Mutations in a minibinder against a bacterial protein

The target was a bacterial nuclease-associated modular DNA-binding 1 domain-containing protein, or possibly one domain of it.

Target sequence: MQMQLPIFPNTTRLINSSVGIFEKDDLVYYLHNGSPIHCHDKNDLNSYRYITADLVVSGLCRPSEIAKTFGVSNRNIQRYAKALREKGASWFFSREENRGRAHKITDDVLKDAQQMIDDFYSVRDVARLLSVTEGALRYHIKKGNIKKKWKL

Starting binder sequence: MDALEELLELARAVYPDVSKSGLRQGWIKIVQYSMLNLVSTRELLRRARRAYEERGEEALRRVFEAILRSVPDSPAEYYEEIERRRRRR

The two are predicted to dock like this:
Amino acid sequence: MQMQLPIFPNTTRLINSSVGIFEKDDLVYYLHNGSPIHCHDKNDLNSYRYITADLVVSGLCRPSEIAKTFGVSNRNIQRYAKALREKGASWFFSREENRGRAHKITDDVLKDAQQMIDDFYSVRDVARLLSVTEGALRYHIKKGNIKKKWKL
Amino acid sequence: MDALEELLELARAVYPDVSKSGLRQGWIKIVQYSMLNLVSTRELLRRARRAYEERGEEALRRVFEAILRSVPDSPAEYYEEIERRRRRR
């Protein structure tokens, strides 16, 4: 048995006459009349759920239009819209997933951290901006995976 | 999209070795800033170009640093701020 996951389109696709979406370079863009109104990392499904709920609550899209575009159930889109109306953005992020992301360091994040350290950002600011813990960054500095250049 | 792409080209003038992850963050934060402040990406481009033309690369850097620092660091904080601002309008 094979399970198919929704794939964000890699060219602009219209959800309806005024709202479009596409993915490029691991980012999902939502456009209203050609202008970007939302953007999230394709792996940030909580932002995806929030944004699709917001498109419904704001009246920009019907749930069926979103469901058809992403190949997902209409009932889930309606559920997200109801959650946004009743509980707000916090419902979509209440499981502390941002804290969990702050503990993960990928090779791309290490490269960004190194660039920011080279540009004299503090370790605290780097941790905040990259959504990782200060302790995780200091660990990698101690291990030599990130070089500090403050004295250069 | 044209204005956003041009804004990112200007950002490369002040951050010439932007990584793929940094570019991704730049796109997200510029769109978030636009939505928080109700300022189009075309207007942001105009401001960035004026800063560069009048006061050079350092002024352009300050424009982008202001954008990046004014946007909450996490999605949860950003969307909560968006909702808070909508209620006050």
């Amino acid at each position: 048995m094979q399970m198919q996951l929704p794939i964000f389109p890699n060219t602009t696709r219209l959800i309806n006459s005024s709202v479009g979406i596409f993915e490029k370079d691991d980012l999902v863009y939502y456009l209203h009349n050609g202008s970007p109104i939302h953007c999230h990392d394709k792996n940030d499904l909580n932002s995806y759920r929030y944004i699709t709920a917001d498109l419904v609550v704001s009246g920009l899209c019907r749930p069926s239009e979103i469901a058809k575009t992403f190949g997902v159930s209409n009932r889930n889109i309606q559920r997200y819209a109801k959650a946004l109306r009743e509980k707000g953005a916090s419902w979509f992020f209440s499981r502390e997933e941002n804290r969990g992301r702050a503990h993960k360091i990928t090779d791309d994040v290490l490269k960004d951290a190194q660039q920011m350290i080279d540009d004299f950002y503090s370790v605290r600011d780097v941790a905040r901006l990259l959504s990782v813990t200060e302790g995780a960054l200091r660990y990698h500095i101690k291990k030599g995976n990130i070089k500090k250049k403050w004295k250069l | 999209m044209d204005a956003l792409e041009e804004l990112l080209e200007l950002a490369r003038a002040v951050y010439p070795d932007v990584s793929k992850s940094g570019l991704r963050q730049g796109w997200i934060k510029i769109v978030q800033y636009s939505m928080l402040n109700l300022v189009s990406t075309r207007e942001l481009l105009r401001r960035a170009r004026r800063a560069y033309e009048e006061r050079g690369e350092e002024a352009l850097r300050r424009v982008f640093e202001a954008i990046l620092r004014s946007v909450p660091d996490s999605p949860a904080e950003y969307y909560e701020e968006i909702e808070r601002r909508r209620r006050r309008r």

All structures and binding effects described here, however plausible, were computed rather than measured.

We began with S21R, in the binder's second helix, where the serine made a hydrogen bond to target D112. The predicted effect on binding was about neutral. The arginine formed a salt bridge with the same aspartate, and in a shifted pose binder L4 reached target Y29 and binder E5 paired with target K24. Exchanging one polar contact for another apparently gained little, and the starting design remained the incumbent, our best so far.

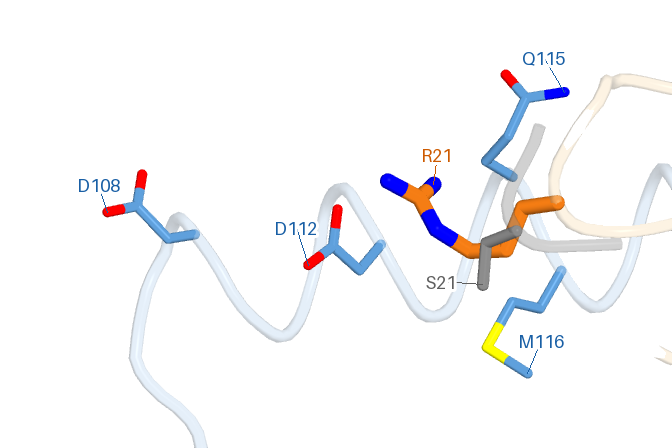
Close-up of S21R near target D108, D112, Q115 and M116, with the old side chain in gray, the new one in orange and target residues in blue. Dashes in these pictures mark polar contacts in a single prediction; only those that persist from model to model count as bonds in the text.

Next we examined V31G, in the same helix, where the valine lay against target P36, I37, H38 and C39. Predicted binding was greatly diminished by it. No reliable pose emerged. Glycine offers no side chain to cover that stretch of strand and tends to loosen helices, and either could have contributed.

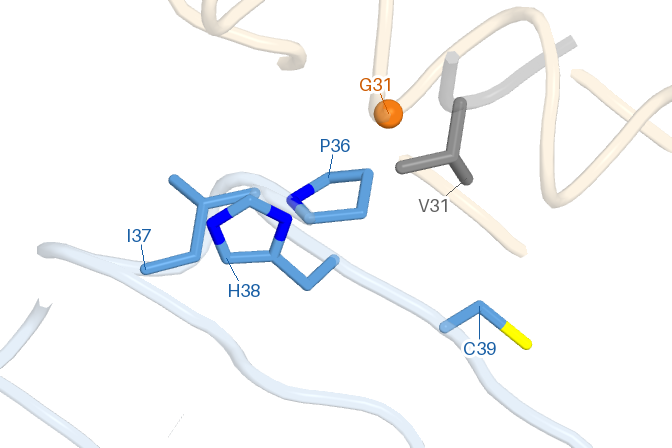
Close-up of V31G with target P36, I37, H38 and C39.

V31Y replaced the same valine, facing target P36 through C39, with an aromatic residue. Taken on its own, it appeared to disfavor binding strongly in the prediction. Again the binder could not be placed with confidence. With both a smaller and a larger residue faring badly, the likely reading was a snug site suited to a compact hydrophobic group.

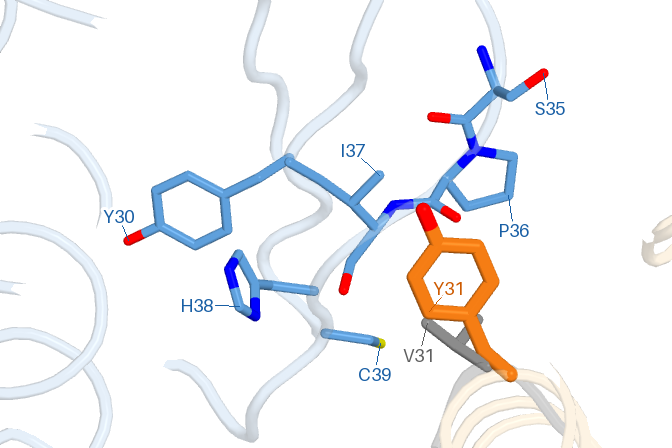
Close-up of V31Y, laid onto the earlier design's pose, with target Y30 and S35 through C39.

G22N+I28F changed two more positions in that helix. The glycine only grazed target D112, while the isoleucine rested on target L27, C39 and H40. This variant was predicted to be a worse binder than the incumbent. Its pose was uncertain. The phenyl ring may have crowded the isoleucine's site, but we could not separate that from an effect of the asparagine.

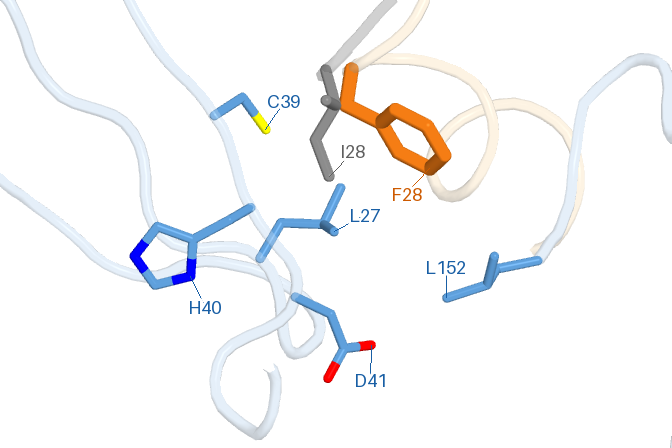
Close-up of I28F with target L27, C39, H40, D41 and L152.

K20E reversed the charge of a second-helix lysine that had no consistent contact with the target. For this variant, the predicted strength of binding shrank sharply. There was no dependable pose, and no lost contact to explain it. Target D25 and D26 lay nearby, however, so a glutamate may have been repelled where a lysine was welcome.

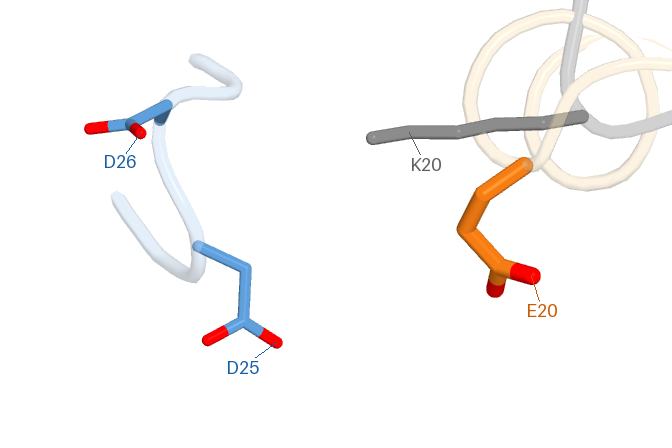
Close-up of K20E with target D25 and D26.

R86A, in the binder's fifth helix, removed an arginine that formed a salt bridge with target D54. The computed effect on binding was roughly neutral. The alanine made no lasting contact. As the pose shifted, binder L4 took over from binder W27 on target Y29, and binder E5 paired with target K24. The bridge was either dispensable or compensated for, and the incumbent stood.

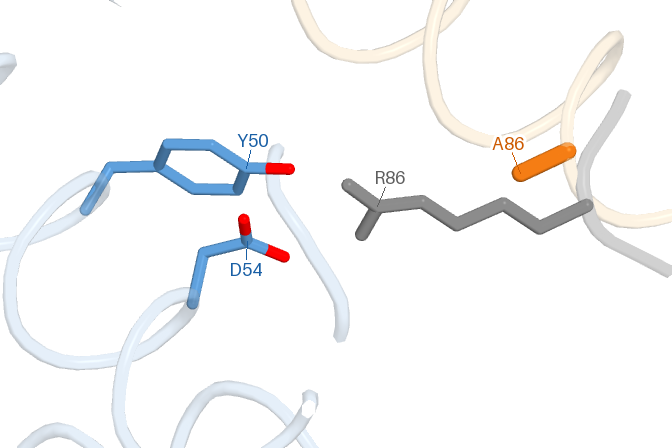
Close-up of R86A with target Y50 and D54.

Then came A11F+Q25R. The alanine, in the first helix, had no stable target contact, and the glutamine, in the second, brushed target L129 and L130. Predicted binding was enhanced by the pair. In a shifted pose, the new phenylalanine packed against target L129, while the arginine only skimmed target L129, L130 and S131. Binder Y15 met target M116, and the contacts of binder L4 and E5 with target Y29 and K24 appeared again. Added hydrophobic burial was a plausible reason, though neither mutation was tested alone. Both were carried forward in the new incumbent.

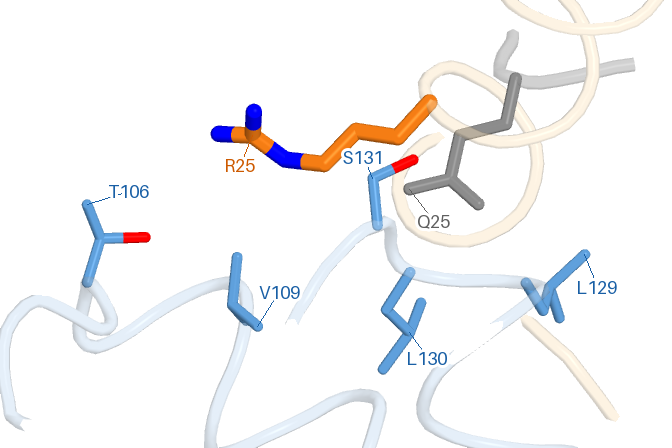
Close-up of Q25R with target T106, V109, L129, L130 and S131.

L4P altered a first-helix leucine that now sat against target Y29 and P36. Taken on its own, it appeared to weigh heavily against predicted binding. The proline kept neither contact. The binder also lost the packing of its L23 on target L129, its R24 on target D41 and its T41 on target P36. Proline has less reach than leucine and may have distorted the start of the helix, unsettling its neighbors.

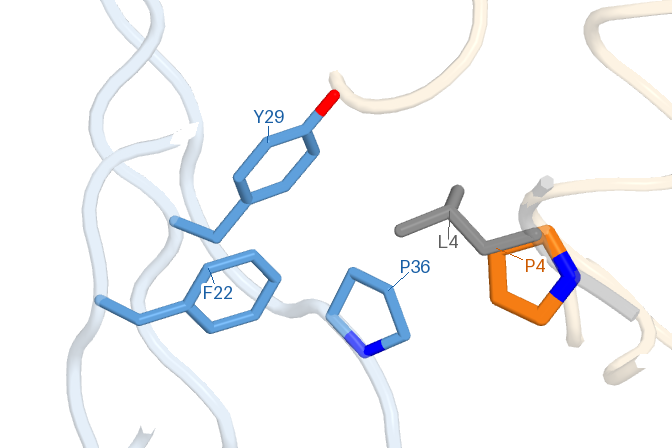
Close-up of L4P with target F22, Y29 and P36.

R69Y lay in the fourth helix, where the arginine leaned on target R128 and was close to the like charges of that residue and target R124. This variant was modelled as a far worse binder than the incumbent. The tyrosine packed on target W150 and K151, and the pose moved. Binder F11, Y15 and V18 gathered on target F120, while F11 left target L129 and Y15 left target M116 and Y121. We might have expected relief of repulsion to help, and these exchanges did not clearly explain the loss.

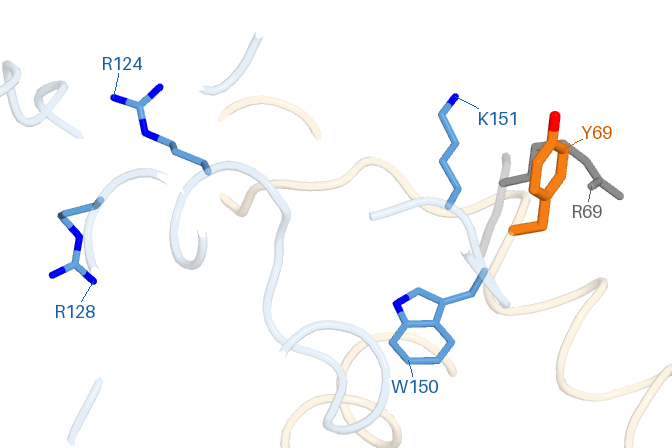
Close-up of R69Y with target R124, R128, W150 and K151.

S21N+I28V returned to the second helix. The serine by now hardly touched target D112, and the isoleucine covered target L27, C39, H40 and D41. For this variant, the computed strength of binding fell steeply. The asparagine grazed target D108, and the valine held only target C39. Binder V18 and L68 also came away from target L129 and R128, respectively. The shorter valine probably underfilled its site, although the asparagine may have shared the blame.

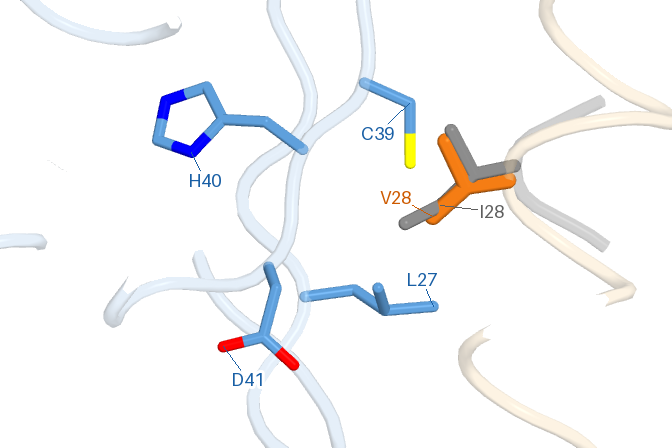
Close-up of I28V with target L27, C39, H40 and D41.

D17E+K20G changed a loop aspartate near the like-charged target D119 and the lysine that now lightly touched target D25. The predicted effect on binding was detrimental. Neither new residue held a contact. The pose shifted, parting binder F11 from target L129 and binder Y15 from target M116, and breaking a backbone hydrogen bond from binder G22 to target D112. As with K20E, losing a positive charge near acidic residues could have mattered, but the mutations were not separated.

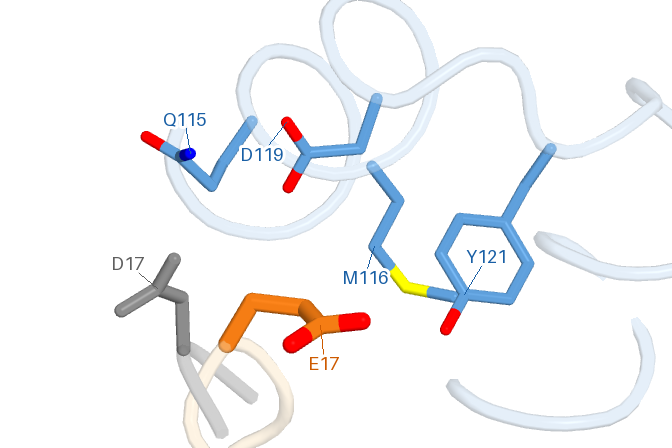
Close-up of D17E with target Q115, M116, D119 and Y121.

We examined S21R again, now alongside A11F+Q25R, where the serine made only a glancing contact with target D112. Predicted binding was enhanced by it. This time the arginine formed its salt bridge with target D119. The pose shifted so that binder F11 and Y15 packed on target F120, and Y15 also on target W150, giving up target L129, M116 and Y121. A similar move had accompanied R69Y, so reaching F120 was evidently not enough; the new bridge may have secured the arrangement. This became the incumbent, showing that a mutation's value can depend on its background.

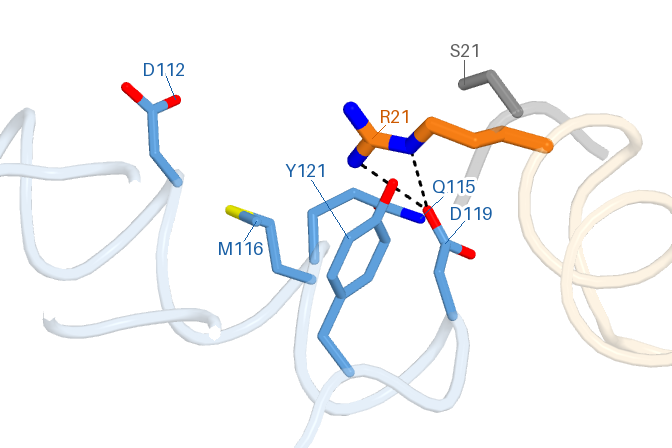
Close-up of S21R with target D112, Q115, M116, D119 and Y121.

I28S put a small polar residue in place of the isoleucine covering target L27, C39, H40 and D41. Taken on its own, it appeared strongly unfavorable for predicted binding. The serine made only faint contact with target L27 and C39. This isolated position 28 and suggested that it needed hydrophobic bulk, with the earlier paired mutations hinting that shape mattered too.

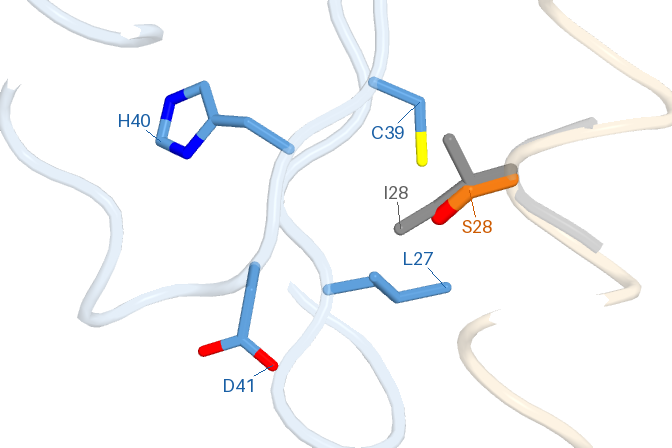
Close-up of I28S with target L27, C39, H40 and D41.

L4P was then tried in this incumbent, whose leucine still rested on target Y29 and P36. The variant was predicted to be a much worse binder than the incumbent. No trustworthy pose was found. The same result in two backgrounds pointed to a need for the leucine's packing, an undistorted helix, or both.

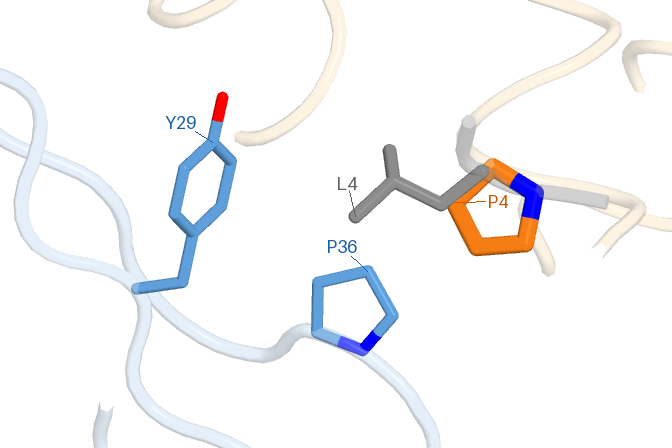
Close-up of L4P with target Y29 and P36.

E80A trimmed a fifth-helix glutamate that just reached target A89 and S90. For this variant, the expected strength of binding shrank. The alanine still grazed target A89. Elsewhere, binder M1 gained packing on target L31, but binder R24 lost a salt bridge with target D26 and binder W27 left target D25. The local contacts did little to explain the outcome, which may have been indirect.

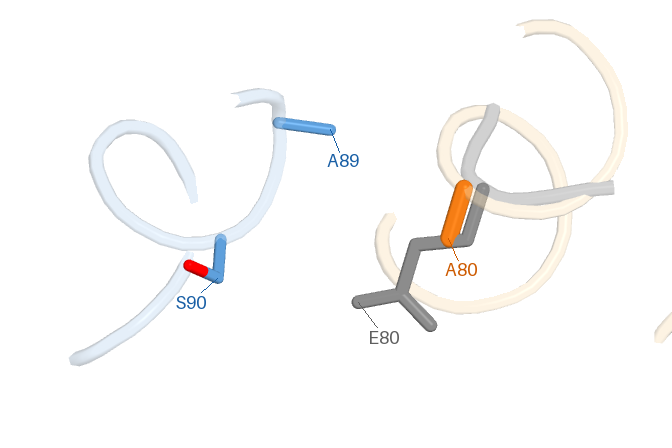
Close-up of E80A with target A89 and S90.

E83P, one turn along, replaced a glutamate that was hydrogen-bonded to target Y50. The predicted effect on binding was severely detrimental. The proline had no steady partner. Although binder W27 gained a hydrogen bond to target Y29, binder F11 came off target F120, and binder Y15 and V18 came off target W150. Proline lacks the backbone hydrogen that a helix relies on, so distortion probably compounded the lost side-chain bond.

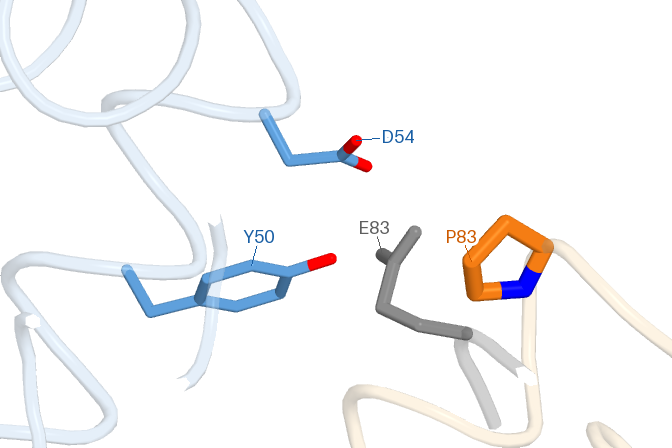
Close-up of E83P with target Y50 and D54.

We turned to W27F, in the second helix, where the tryptophan lay against target D25 and L27. Predicted binding was enhanced by it. The phenylalanine kept target L27 and let go of D25, while binder V31 regained packing on target P36. The smaller ring may have let the helix settle more closely against the target's strands. The mutation was kept.

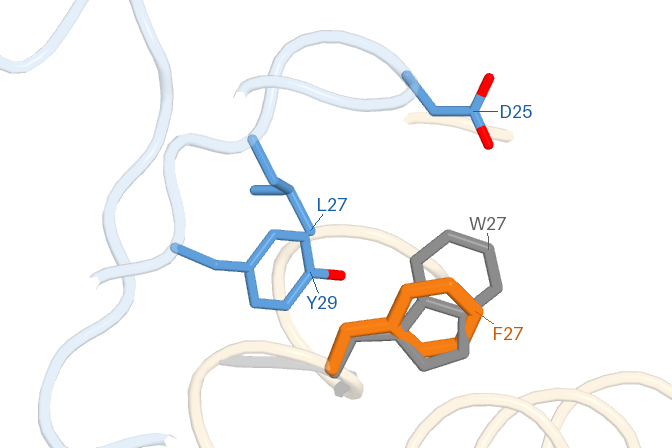
Close-up of W27F with target D25, L27 and Y29.

That variant was the best overall, carrying A11F+S21R+Q25R+W27F. It had a confidently modelled interface and was predicted to bind far better than the starting design.

Final binder sequence: MDALEELLELFRAVYPDVSKRGLRRGFIKIVQYSMLNLVSTRELLRRARRAYEERGEEALRRVFEAILRSVPDSPAEYYEEIERRRRRR

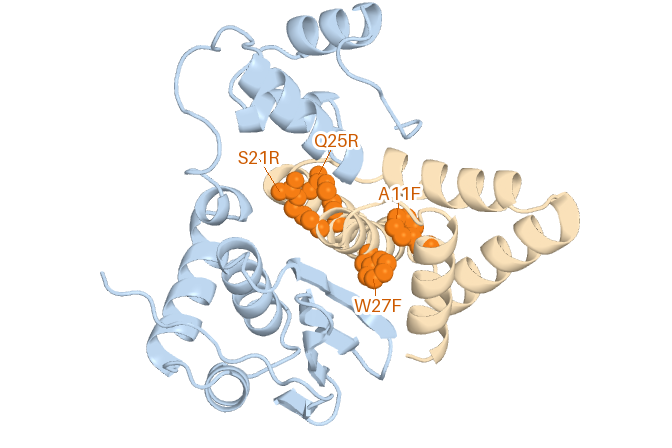
The whole final complex, with the target in pale blue, the binder in pale orange and the side chains that differ from the start as orange spheres.

So what did this target want? The predictions favored well-fitted hydrophobic side chains against its strands: binder L4 on target Y29 and P36, binder I28 on target L27 and C39 through D41, and the compact binder V31 on target P36, H38 and C39. At binder position 27, phenylalanine was preferred to tryptophan.

Around target F120 and W150, the favored design placed aromatic and aliphatic groups, binder F11, Y15, V18 and L68. Positive charges met the acidic residues nearby, with binder R21 bridging to target D119 and binder R25 to target D125, while binder R24 bridged to target D41 on the strands. In the fifth helix, binder P75, A76 and Y79 covered target F93, though these were never varied, and binder E83 bonded to target Y50. The salt bridge from binder R86 appeared optional in the starting design.

The predictions argued against proline at binder positions 4 and 83, glycine or tyrosine at 31, and serine at 28, with less certain evidence against valine or phenylalanine there. They also favored keeping binder K20, R69 and E80 over the replacements tried, even though their contacts gave little sign of their importance.